Mutations in a minibinder against a probable UDP-galactopyranose mutase

The target is a probable UDP-galactopyranose mutase from Gammaproteobacteria.

Target sequence: MKISLCNYSVEFAAENRDSYDHVFYSGPLDAFYSYQHGRLGYRTLDFERFTWQGDYQGCAVMNYCSVDVPYTRITEHKYFSPWESHEGSVCYKEYSRACGEDDIPYYPIRQMGEMALLDKYLSLAENEKNITFVGRLGTYRYLDMDVTIAEALKTADKYLSSLSNDEAMPVFVADVR

Starting binder: DEEVEVEFELDDDDDDARVLREWLEASIEENGGSRDSIIKDFLLSIAVYDFLKNYFILAIKIN

All structures and binding changes here are computed predictions, not observations.

1. The binder takes tryptophan in place of Glu9 (first strand, paired with target Asn7), lysine in place of Leu43 (second helix, against target Phe24, Thr155 and Ala156) and glutamine in place of Asp50 (same helix, salt-bridged to target Arg136). True or false: this boosts affinity. Prediction: False; affinity falls sharply, and the starting binder remains the working design. No reliable pose emerges. Putting charge into a hydrophobic patch and removing a salt bridge are plausible causes.

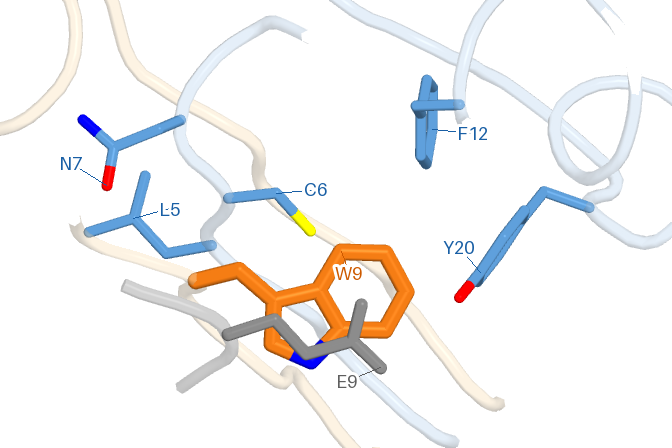
Tryptophan in place of Glu9, overlaid on the earlier pose near target Asn7 and Phe12, with the old side chain gray, the new orange and target residues blue. These views use one predicted model apiece and draw its polar contacts as dashes; the text counts only contacts that most of the models share.

2. Is binding worse with aspartate in place of Glu5 and arginine in place of Glu9, whose backbones pair with target Ile3 and Asn7? Prediction: No, it improves, and both mutations are kept. Backbone pairing extends to the target's Met1 and Leu5, and Arg9 lies against its Cys6 and Phe12, suggesting a better-seated strand.

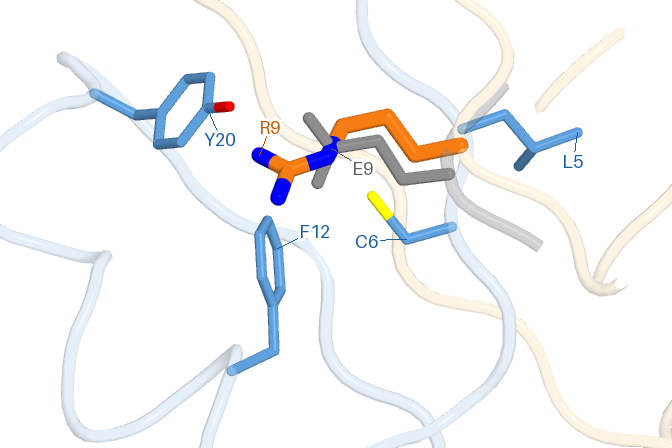
Arginine in place of Glu9, near target Cys6 and Phe12.

3. Evaluate the effect on affinity of lysine in place of Glu3 (loop, backbone-bonded to target Met1), arginine in place of Lys40 (second helix, contacting target Ala156 and Asp157) and phenylalanine in place of Ala59 (second strand, contacting target Ser4 and Tyr20). Prediction: Affinity increases, and all three join the working design. Lys3 keeps its bond, Arg40 adds target Leu160, and Phe59 reaches target Phe12, Ala13 and Val23. The ring probably fills hydrophobic space, though its share of the gain is unknown.

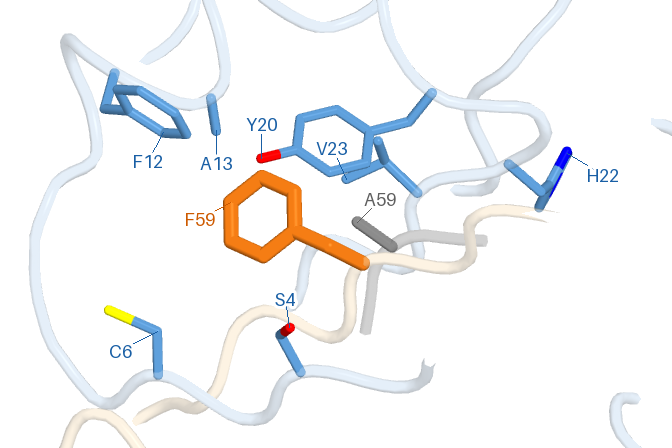
Phenylalanine in place of Ala59, near target Phe12, Tyr20 and Val23.

4. True or false: affinity rises with proline in place of Asp16 (first helix, hydrogen-bonded to target His77) and alanine in place of Tyr55 (loop, against target Val10, Pro28 and Leu137). Prediction: False; it drops steeply, so neither is kept. Pro16 touches His77 without bonding, and Ala55 contacts only target Tyr8, probably leaving the ring's space empty.

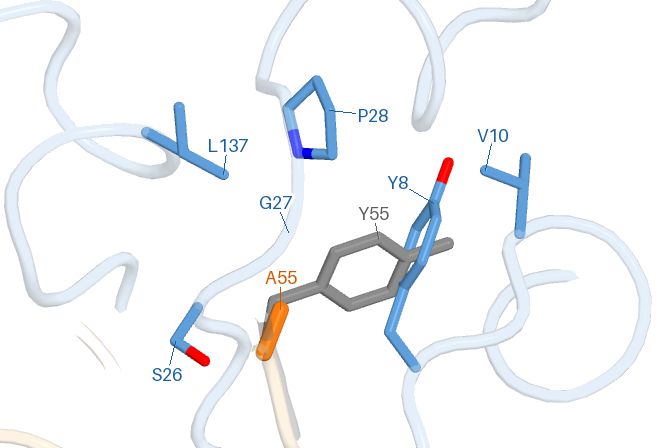
Alanine in place of Tyr55, near target Tyr8, Pro28 and Leu137.

5. Does the binder fare worse with methionine in place of Leu10 (loop, against target Cys6 and Asn7) and glycine in place of Tyr49 (second helix, hydrogen-bonded to that Asn7)? Prediction: Yes, it binds worse, and both are dropped. Met10 shifts to target Leu5, while Gly49 makes no lasting contact and may loosen the helix.

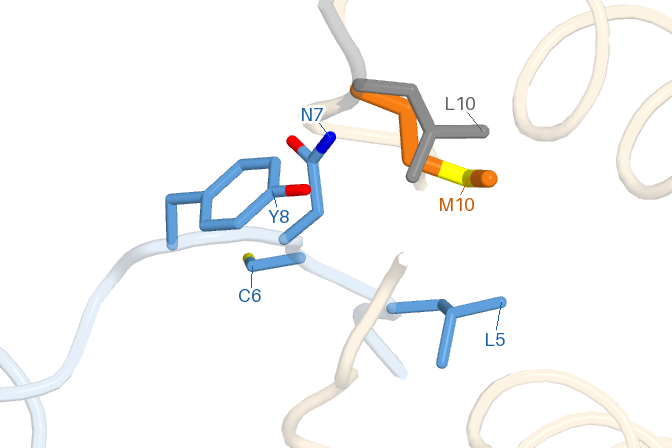
Methionine in place of Leu10, near target Leu5, Cys6 and Asn7.

6. Assess three strand mutations: tryptophan in place of Phe8 (against target Leu5), glutamine in place of Leu58 (against target Ile3, Leu5 and Phe24) and valine in place of Ile60 (against target Met1, Phe24 and Tyr159). Prediction: Affinity decreases greatly; the working design stands. Trp8 and Val60 retain their partners, but Gln58 loses Leu5. A polar amide likely suits this hydrophobic cluster poorly.

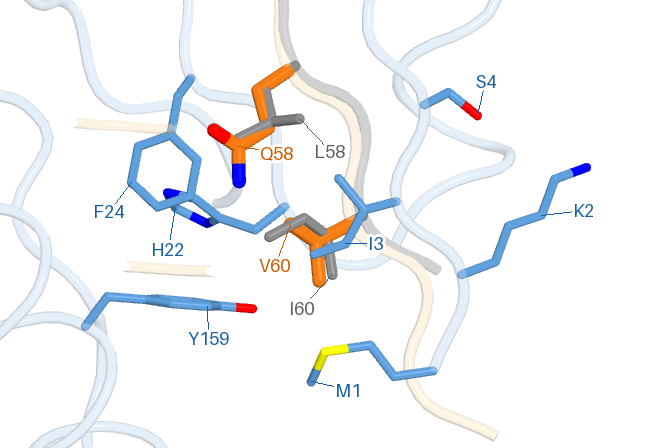
Glutamine in place of Leu58 and valine in place of Ile60, near target Ile3, Phe24 and Tyr159.

7. True or false: binding strengthens with arginine in place of Ala47 (second helix, against target Thr148 and Ile149) and leucine in place of Ile57 (second strand, against target Ala13 and Tyr25). Prediction: False; it weakens greatly, and both are discarded. Leu57 adds target Tyr8. Arg47 forms a salt bridge with target Glu151 but nears the positive Arg141, and may be too bulky here.

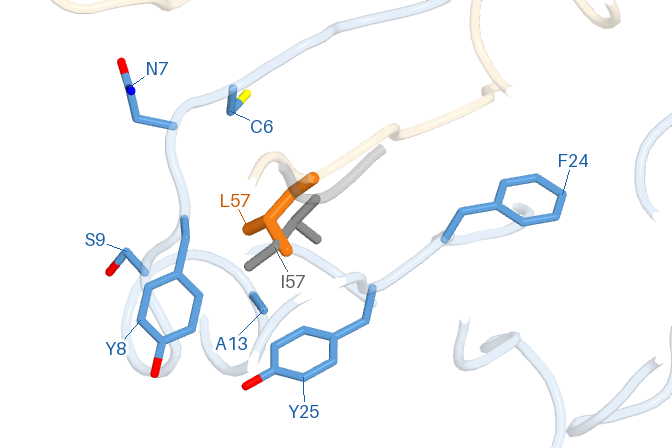
Leucine in place of Ile57, near target Tyr8, Ala13 and Tyr25.

8. Is the binder weaker with isoleucine in place of Arg9 (first strand, against target Cys6) and asparagine in place of Ile39 (second helix, against target Tyr159 and Leu160)? Prediction: Yes, far weaker, so neither stays. Ile9 preserves the strand pairing, but Asn39 loses Tyr159, suggesting that this site prefers a nonpolar side chain.

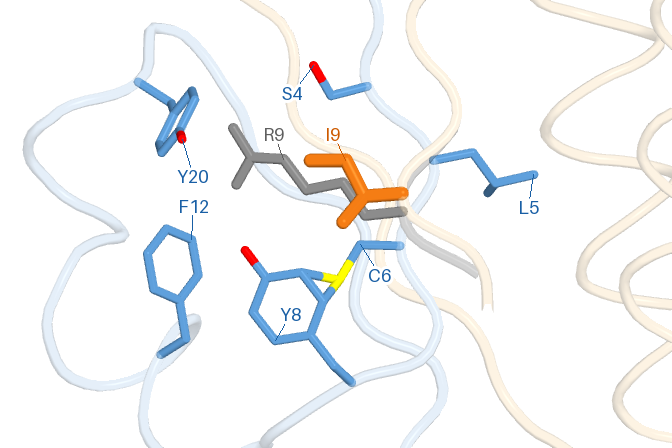
Isoleucine in place of Arg9, near target Cys6 and Tyr8.

9. Evaluate phenylalanine in place of Leu43 (against target Phe24, Thr155 and Ala156) with tyrosine in place of Lys53 (loop, against target Tyr106, Tyr107 and Arg136). Prediction: Affinity decreases, and both are set aside. Phe43 adds target Ala152, while Tyr53 trades Tyr107 for target residues including Phe47 and Glu94. Despite the broader contact, the rings may crowd the helix, whose Arg40 loses Ala156.

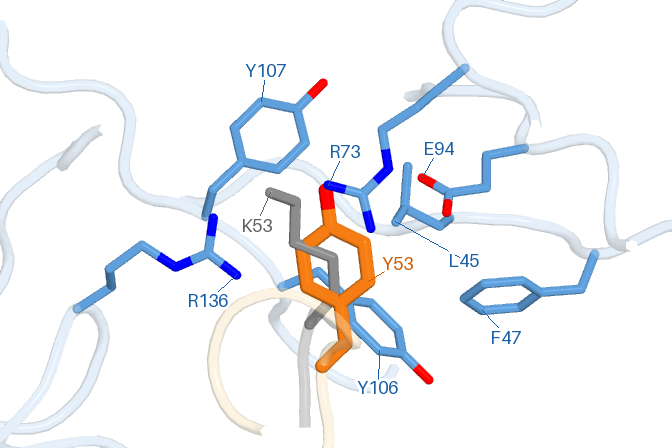
Tyrosine in place of Lys53, near target Phe47, Glu94 and Tyr106.

10. True or false: affinity improves with phenylalanine in place of Asp1 (a tip without steady target contact), phenylalanine in place of Leu52 (second helix, against target Phe80) and asparagine in place of Lys61 (second strand, bonded to target Lys2 and Ser19). Prediction: False; it falls heavily, and none is kept. Phe1 finds no partner, and Asn61 swaps Ser19 for target Asp21. Phe52 leaves Phe80 and only grazes target Tyr106, perhaps fitting poorly.

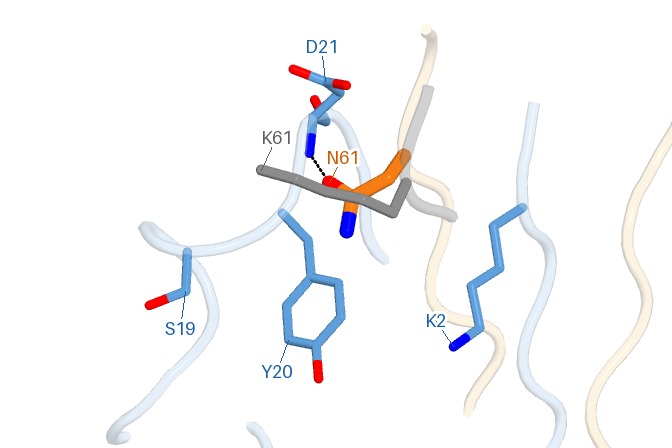
Asparagine in place of Lys61, near target Ser19 and Asp21.

11. Does binding suffer with asparagine in place of Lys3 (bonded to target Met1), leucine in place of Glu22 (first helix, near the like-charged target Glu84) and leucine in place of Lys61 (bonded to target Lys2 and Ser19)? Prediction: Yes, severely; all are dropped. Asn3 and Leu22 only brush the target, and Leu61 retains just its Tyr20. The lost hydrogen bonds likely outweigh any relief from repulsion.

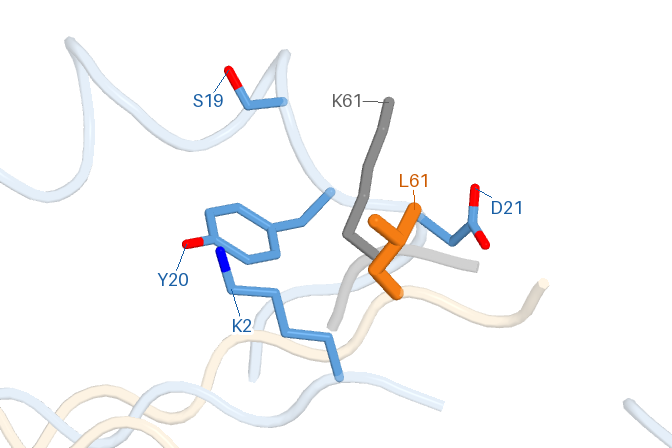
Leucine in place of Lys61, near target Lys2, Ser19 and Tyr20.

12. Judge the effect of glutamine in place of Glu7 (first strand, salt-bridged to target Lys2 and hydrogen-bonded to Ser4) and tryptophan in place of Tyr55 (against target Val10, Pro28 and Leu137). Prediction: Affinity decreases; the working design is unchanged. Gln7 still hydrogen-bonds but cannot pair charges. Trp55 moves toward target Ile104 and Tyr106, possibly too large for the tyrosine's niche.

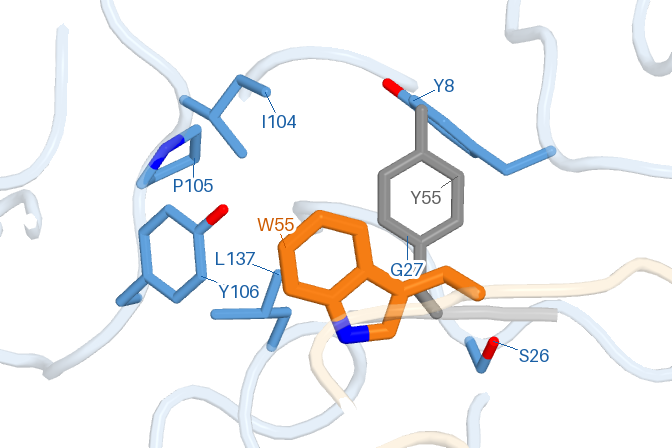
Tryptophan in place of Tyr55, near target Ile104, Tyr106 and Leu137.

13. True or false: affinity climbs with phenylalanine in place of Asp14 (loop, grazing target Asn7) and isoleucine in place of Asp15 (first helix, without steady target contact). Prediction: False; it plunges, and both are discarded. Phe14 has no steady partner, Ile15 meets target His77, and binder Tyr49 leaves Asn7. These contacts hardly explain so large a loss.

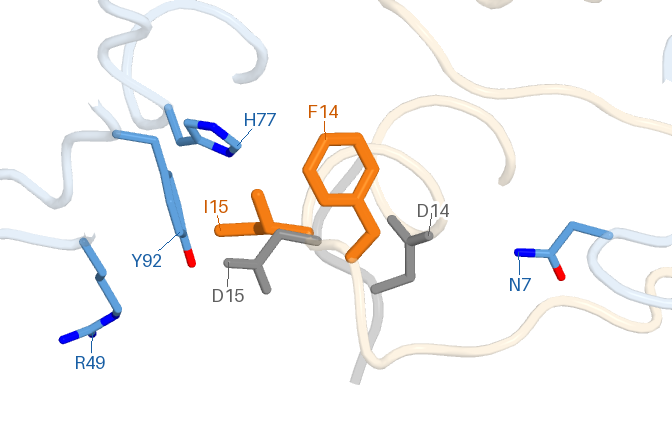
Phenylalanine in place of Asp14 and isoleucine in place of Asp15, near target Asn7 and His77.

14. Is binding poorer with proline in place of both Asp16 (bonded to target His77) and Asp50 (hydrogen-bonded and salt-bridged to target Arg136)? Prediction: Yes, much poorer, so neither stays. Pro16 loses contact, and Pro50 only skims Arg136 and its neighbors. Proline lacks the charge and probably distorts the helices too.

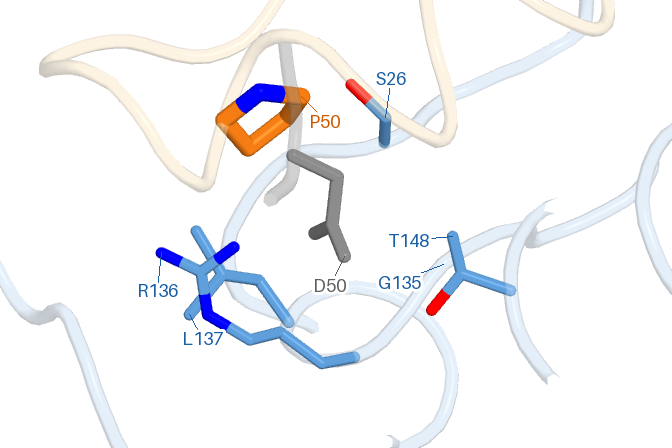
Proline in place of Asp50, near target Arg136 and Leu137.

15. Evaluate isoleucine in place of both Ser45 (second helix, grazing target Leu5) and Leu58 (against target Ile3, Leu5 and Phe24). Prediction: Affinity decreases markedly, and both are dropped. Ile45 makes no lasting contact, and Ile58 holds only Phe24. Given the glutamine in round 6, leucine's shape may matter alongside its hydrophobicity.

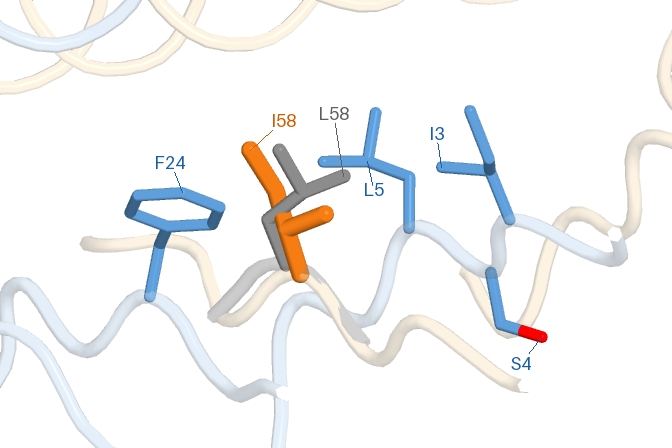
Isoleucine in place of Leu58, near target Ile3, Leu5 and Phe24.

16. True or false: binding tightens with valine in place of Glu7 (contacting target Lys2 and Ser4) and histidine in place of Tyr49 (bonded to target Asn7). Prediction: False; it weakens sharply, and neither is kept. Val7 retains backbone pairing without the side-chain bonds, and His49 moves to target Leu137. Losing these polar links is the likely cost.

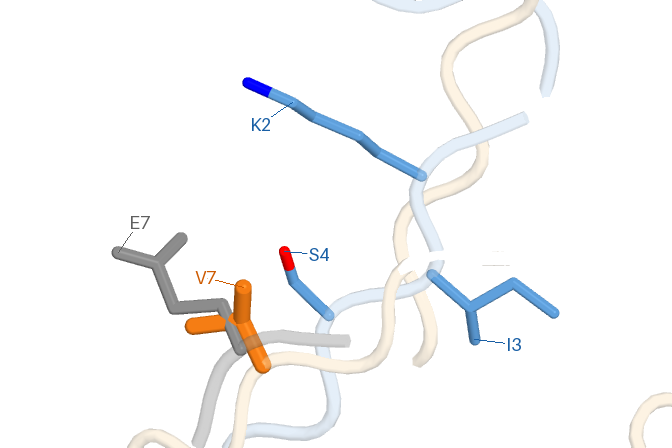
Valine in place of Glu7, near target Lys2 and Ser4.

17. Is the binder worse with leucine in place of Phe51 (second helix, against target Val61, Arg73 and Met145) and arginine in place of Ile62 (end loop, against target Met1 and Asp21)? Prediction: No, it binds better, and both enter the working design. Leu51 settles against target Met145, Thr148 and Ile149, while Arg62 adds target Leu163. Either closer fit could account for the gain.

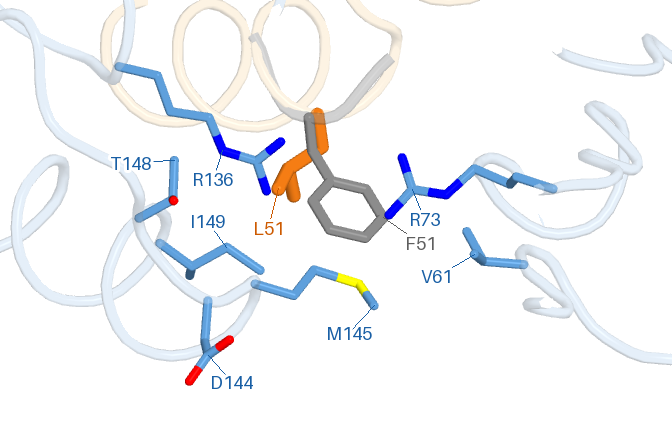
Leucine in place of Phe51, near target Met145, Thr148 and Ile149.

18. Assess asparagine in place of Asp11 (loop, bonded to target Asn7), tyrosine in place of Phe56 (loop, contacting target Leu5, Asn7 and Ser26) and arginine in place of Lys61 (contacting target Lys2, Ser19 and Tyr20). Prediction: Affinity decreases, and none is retained. Each keeps its predecessor's contacts, so the cause is unclear, although binder Tyr49 again leaves Asn7.

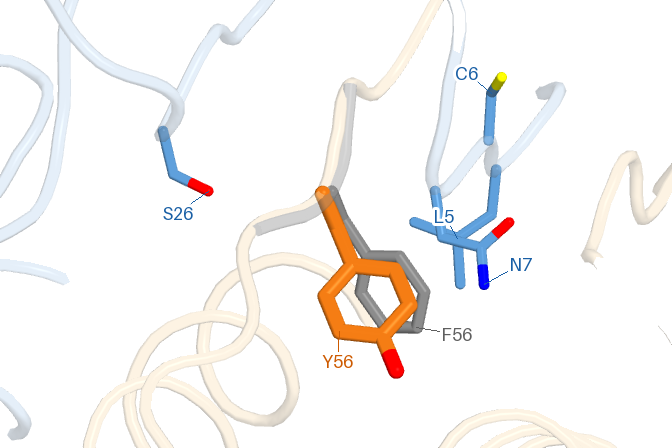
Tyrosine in place of Phe56, near target Leu5, Asn7 and Ser26.

19. True or false: affinity rises with tryptophan in place of Glu7 (contacting target Lys2 and Ser4) and tyrosine in place of Ile46 (second helix, lightly touching target Phe24 and Val134). Prediction: False; it falls steeply, and both are discarded. Trp7 forfeits the salt bridge. Tyr46 presses against target Val134, Thr148 and Ala152, possibly displacing the helix, as binder Asp50 loses a hydrogen bond to target Arg136.

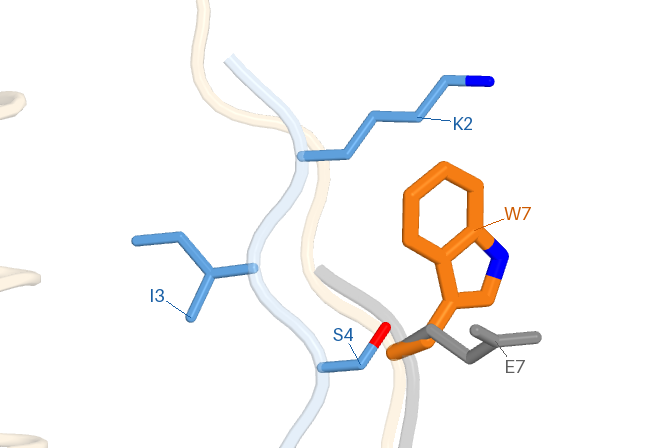
Tryptophan in place of Glu7, near target Lys2 and Ser4.

The best design combines the mutations of rounds 2, 3 and 17, and is predicted to bind far better than the starting binder, with a confidently modelled interface.

Final binder: DEKVDVEFRLDDDDDDARVLREWLEASIEENGGSRDSIIRDFLLSIAVYDLLKNYFILFIKRN

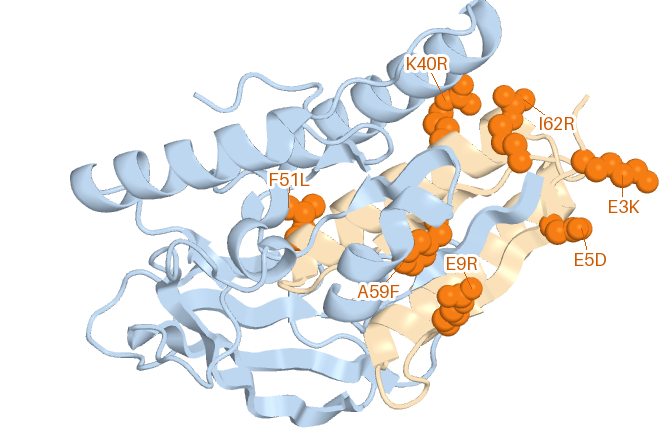
The final complex, with the target pale blue, the binder pale orange and side chains that differ from the start as orange spheres.

Because mutations came in groups, preferences at single positions are inferences. The predictions favor binder strands that pair with the target's backbone from Met1 to Asn7 and from Asp21 to Ser26. Along these strands they favor nonpolar side chains: Leu58 against target Ile3, Leu5 and Phe24, aromatic Phe59 against target Phe12 and Tyr20, and Ile60 against target Tyr159. On the binder's second helix, they favor aliphatic Ile39, Leu43 and Leu51 and a small Ala47 along the target helix from Met145 to Leu160, with Leu52 on target Phe80.

The favored charges are binder Glu7 facing target Lys2 and binder Asp50 facing target Arg136. Binder Tyr49 suits target Asn7, and Tyr55 fits between target Pro28 and Leu137. The predictions argue against removing those salt bridges, placing polar groups in the hydrophobic core, putting proline in the helices, and adding bulk merely to gain contact.